Sequence edits in a minibinder against a putative restriction endonuclease domain-containing protein

The target was a putative restriction endonuclease domain-containing protein from Pirellulaceae.

Target sequence: MSQPSSLPHYTYGDYCQWQGDWELHQGIPIAMTPSPFGRHQVLVTRLAWLIQSDIEANSCDCQAIVDLDWVVSDDTVVRPDLLVVCGEIPDRHLQSLPSLVIEVLSPSTRTNDLGYKRELYQREQVPHYLIVDTEKSSVTQMALQDGHYISHTIETATLTVNLADDCTITVDLQKLFR

Starting binder sequence: NSEEKKEQLEFLQALIKKIIPNFFPAIEELEEYLEKAKAEGDEEEAKELEENIESMKDKMISAIMELIRIFEKKQ

All structures and effects on binding were computed predictions, and none was measured in the laboratory.

(1) In the presence of K18Q, predicted binding to the target appeared unaffected. Binder Lys18, in helix 1, only grazed target Ile28 and Ile30, as did the glutamine, suggesting that the charge mattered little there. The starting design remained the parent sequence.

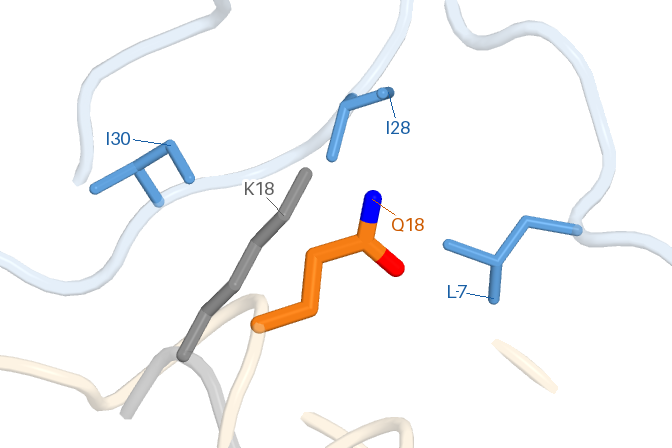
K18Q, with the old side chain in gray, the new one in orange, and target Leu7, Ile28 and Ile30 in blue. In every panel, a dashed line is a polar contact in that particular model; a bond that most other predictions lack is treated as absent in the text.

(2) The edit E66N left modelled binding essentially unchanged and was not kept. In helix 2, binder Glu66 hydrogen-bonded to the backbone of target Gln19 and lay against that residue and target Trp22. The shorter, neutral asparagine lost only the Trp22 contact, so neither that contact nor the charge seemed essential.

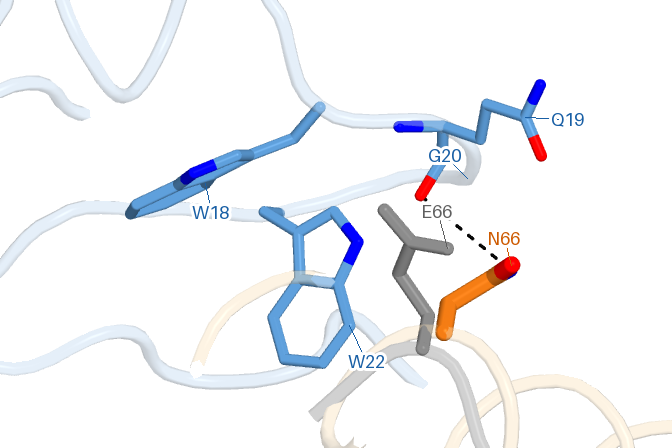
E66N with target Trp18, Gln19, Gly20 and Trp22.

(3) Applied to this binder, E29Y was predicted to be strongly detrimental to binding and was discarded. Binder Glu29, in helix 1, had rested against target Phe37 and Pro107 and formed a salt bridge with target Arg39. A bulky, neutral tyrosine cannot preserve such a charge pair, but the variant could not be placed reliably on the target, leaving the cause uncertain.

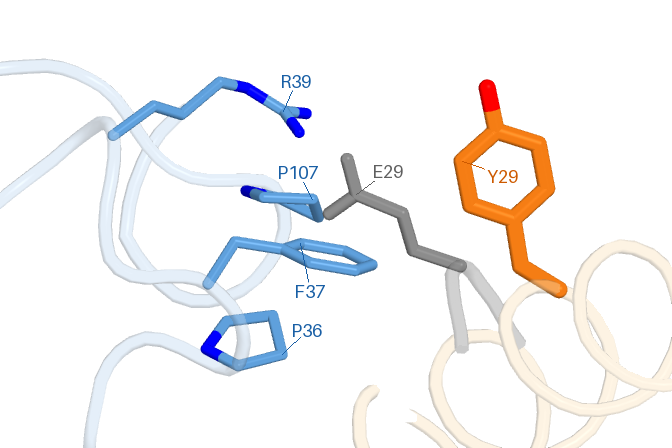
E29Y superimposed on the parent pose, with target Pro36, Phe37, Arg39 and Pro107.

(4) With F23A and P25A together, predicted binding was greatly diminished, and the pair was dropped. In helix 1, binder Phe23 had packed against target Thr33 and Pro34, while binder Pro25 brushed target Ser108. Neither alanine held a stable contact, and binder Met56 also lost target Pro34. Removal of the aromatic ring was a plausible cause, although this variant did not separate the edits.

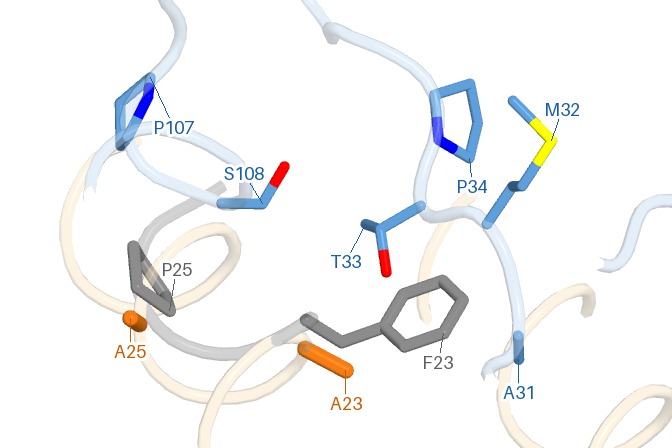
F23A and P25A with target Thr33, Pro34, Pro107 and Ser108.

(5) When F71N was examined, computed binding fell sharply, and the parent sequence was retained. Binder Phe71, in helix 2, had covered target Pro8, whereas asparagine hydrogen-bonded to target Tyr10. Despite new packing elsewhere, binder Phe23, Glu29 and Met56 lost target Pro34, Phe37 and Pro36, respectively. Aromatic rings pack well on proline, and a polar contact was apparently no substitute.

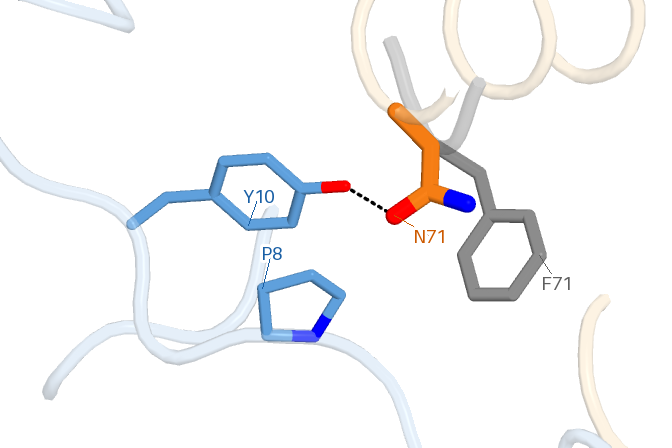
F71N with target Pro8 and Tyr10.

(6) Applied jointly, M56R and K73A were predicted to weaken binding and were not adopted. In helix 2, binder Arg56 preserved methionine's contacts with target Pro34 and Pro36 and added hydrogen bonds to the target backbone at Pro34 and Ser35. However, binder Phe23 lost target Pro34, and the light touch of binder Lys73 on target Gln17 disappeared. Placing a charge among prolines may have cost more than the hydrogen bonds returned, but neither edit was tested alone.

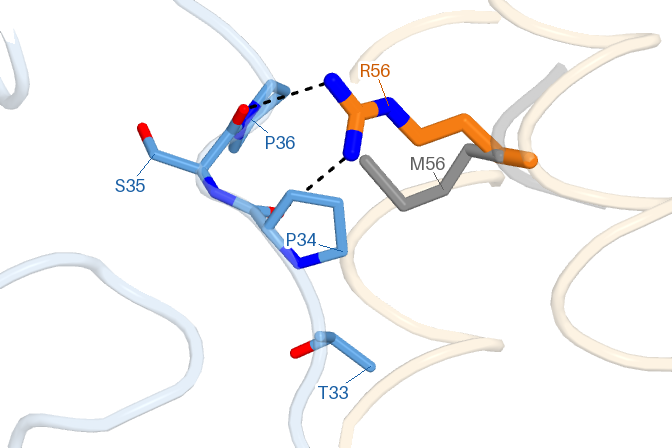
M56R with target Thr33, Pro34, Ser35 and Pro36.

(7) In the presence of I70S, modelled binding appeared much weaker, and the edit was rejected. Binder Ile70, in helix 2, had nestled against target Tyr10, Trp18 and Trp22, with its backbone hydrogen-bonded to that tyrosine. Serine contacted only target Trp18, to which it hydrogen-bonded. This small polar side chain probably left the aromatic cluster poorly filled.

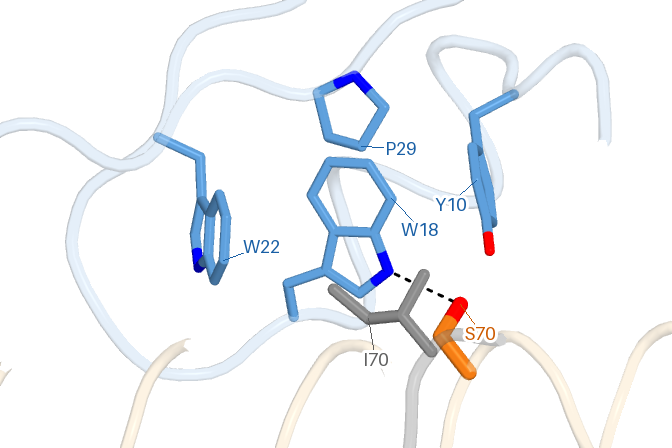
I70S with target Tyr10, Trp18, Trp22 and Pro29.

(8) The edit L67M enhanced predicted binding and entered the parent sequence. At this helix 2 position, both leucine and methionine made only marginal contact with target Trp22, so local contacts did not explain the gain. Elsewhere, binder Pro21 met target Ile30 and binder Met56 met target Thr33. The flexible, unbranched methionine may have let the helices settle more favorably.

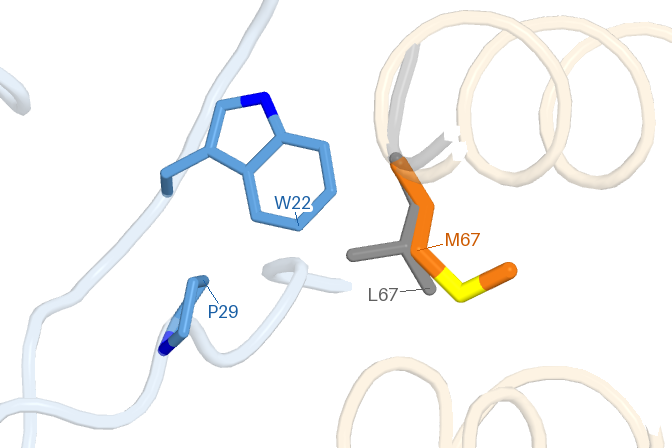
L67M with target Trp22 and Pro29.

(9) Applied to the new parent sequence, L15Q was predicted to benefit binding and was carried forward. Binder Leu15, in helix 1, had packed against target Leu7, whereas glutamine only skimmed target Ile28 and Pro29. The binder shifted, bringing its Glu4, Glu7 and Gln8 onto target Ser6, the latter two through hydrogen bonds. Binder Phe11, Lys18 and Ile19 gave up target Pro4, Ile28 and Trp22, respectively. The benefit probably arose from this repositioning more than from glutamine's own contacts.

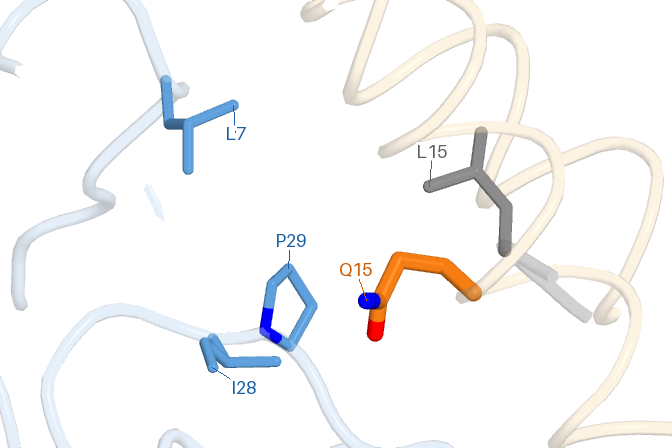
L15Q with target Leu7, Ile28 and Pro29.

(10) With F11W and P25A present, computed binding appeared enhanced, and both joined the parent sequence. In helix 1, binder Trp11 retained phenylalanine's contacts with target Pro8 and Tyr10 and also reached target Leu7 and Pro29. Binder Ala25 lay against target Pro107 and Ser108, as proline had in this parent. The larger ring offered a likely explanation, though it was not tested alone. Tolerance of P25A here also pointed toward F23A as the liability in variant 4, albeit in a different pose.

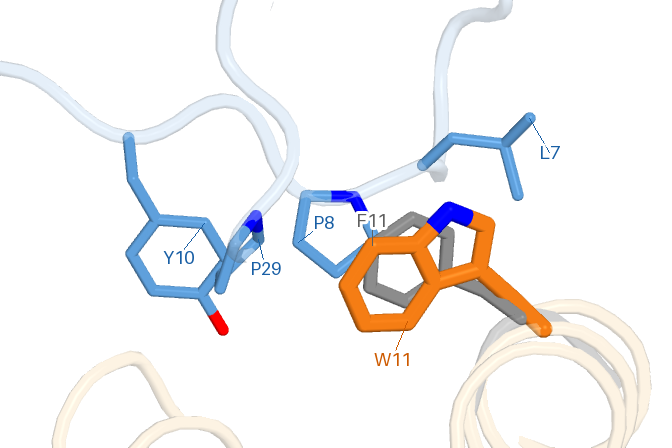
F11W with target Leu7, Pro8, Tyr10 and Pro29.

(11) When Y33F and I70V were examined together, predicted binding dropped steeply, and neither was kept. Binder Phe33, in helix 1, still met target Phe37. Binder Val70, one carbon smaller than isoleucine, lost target Trp22 and the backbone hydrogen bond to target Tyr10. The binder moved, gaining contacts with target Ala31 but losing others with target Ser6. Underfilling of the aromatic cluster would agree with I70S, although a role for the missing tyrosine hydroxyl could not be excluded.

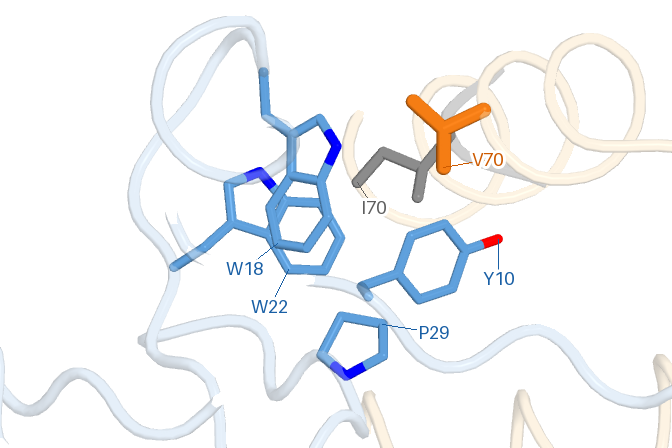
I70V with target Tyr10, Trp18, Trp22 and Pro29.

(12) The edit I70M was predicted to be neutral for binding and was not adopted. Binder Met70 preserved isoleucine's contacts with target Tyr10, Trp18 and Trp22, including the backbone hydrogen bond, and added target Pro29. The site thus seemed to accept either hydrophobic shape, provided it spanned the aromatic cluster.

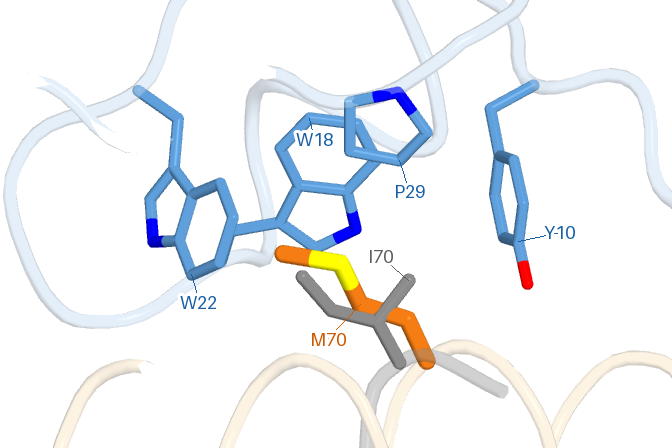
I70M with target Tyr10, Trp18, Trp22 and Pro29.

(13) In the presence of L49F, modelled binding appeared unaffected, and the parent sequence stood. Binder Leu49, in helix 2, scarcely reached target Phe37, whereas phenylalanine packed against it. The extra contact may have been redundant because binder helix 1 already covered that ring.

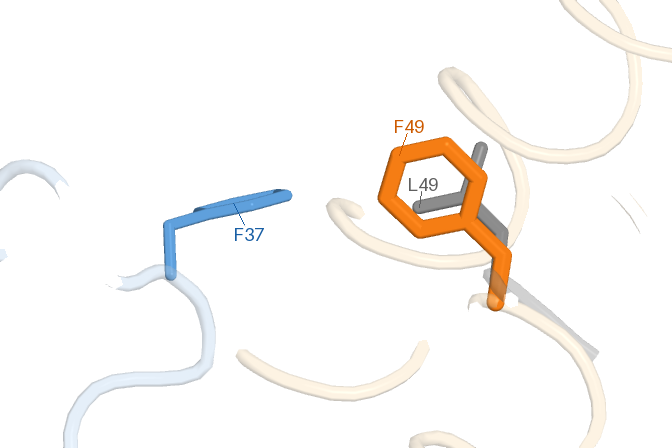
L49F with target Phe37.

(14) When E28N was examined, predicted binding was about the same, and the edit was set aside. Neither glutamate nor asparagine at this helix 1 position made lasting contact with the target, consistent with the lack of effect.

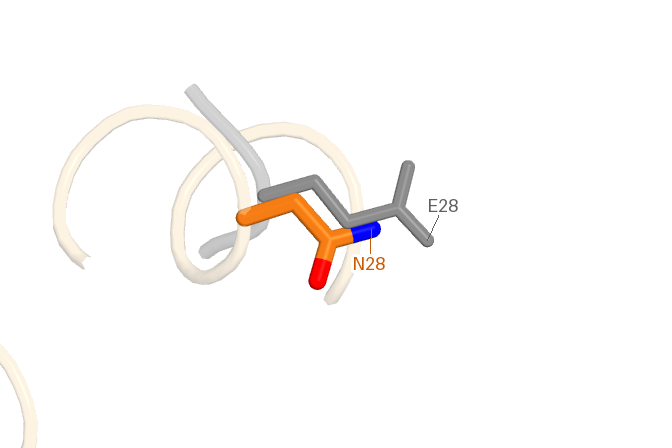
E28N, with no target residue near enough to be drawn.

(15) Applied together, K73R and K74Q were predicted to be neutral for binding and were not retained. At the end of helix 2, binder Lys73 had hydrogen-bonded to target Gln17, which arginine merely brushed. Binder Gln74 stayed against target Tyr10 but lacked lysine's salt bridge to target Asp14 and its hydrogen bond to the backbone of target His9. These polar links may have contributed little in competition with water, or new packing of binder Ile70 against target Pro29 may have offset their loss.

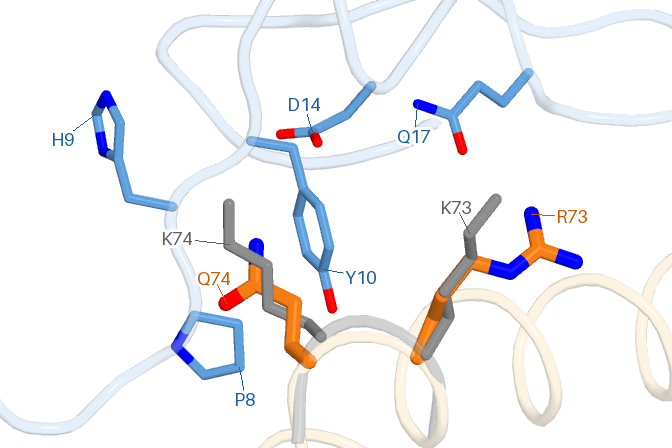
K73R and K74Q with target Pro8, His9, Tyr10, Asp14 and Gln17.

The best design overall was variant 10, which carried F11W, L15Q, P25A and L67M. Its interface was modelled with confidence, and its predicted binding was far better than that of the starting design.

Final binder sequence: NSEEKKEQLEWLQAQIKKIIPNFFAAIEELEEYLEKAKAEGDEEEAKELEENIESMKDKMISAIMEMIRIFEKKQ

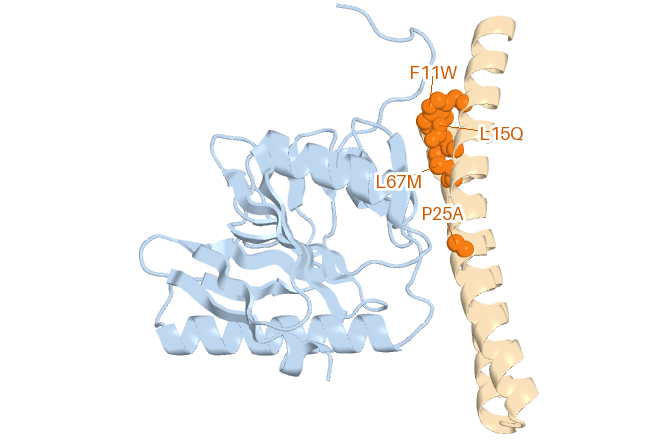
The final complex, with the target in pale blue, the binder in pale orange and side chains that differ from the start as orange spheres.

Overall, the predictions favored hydrophobic coverage of the target's aromatic residues and proline-rich loops. Binder position 70 called for isoleucine or methionine to span target Tyr10, Trp18 and Trp22, with binder Met67 alongside on target Trp22 and Pro29. Aromatic side chains were favored at binder position 71, against target Pro8, and, on the evidence of paired edits, at position 11, against target Leu7, Pro8, Tyr10 and Pro29, and position 23, against target Thr33 and Pro34. Glutamine was preferred to leucine at binder position 15, where it accompanied hydrogen bonding from helix 1 to target Ser6.

Binder Glu29, Leu30, Tyr33 and Met56 covered the target loop from Pro34 to Phe37. Glutamate was preferred to tyrosine at position 29, although in the final model it lacked its original salt bridge and lay near the like-charged target Glu135. The predictions disfavored smaller or polar side chains at binder positions 70 and 71 and, less certainly, alanine at 23 and arginine at 56. The edits tested at binder positions 18, 28, 49 and 66, and the K73R and K74Q pair, were tolerated without gain. New hydrogen bonds at positions 70 and 71 did not compensate for lost hydrophobic packing in the models.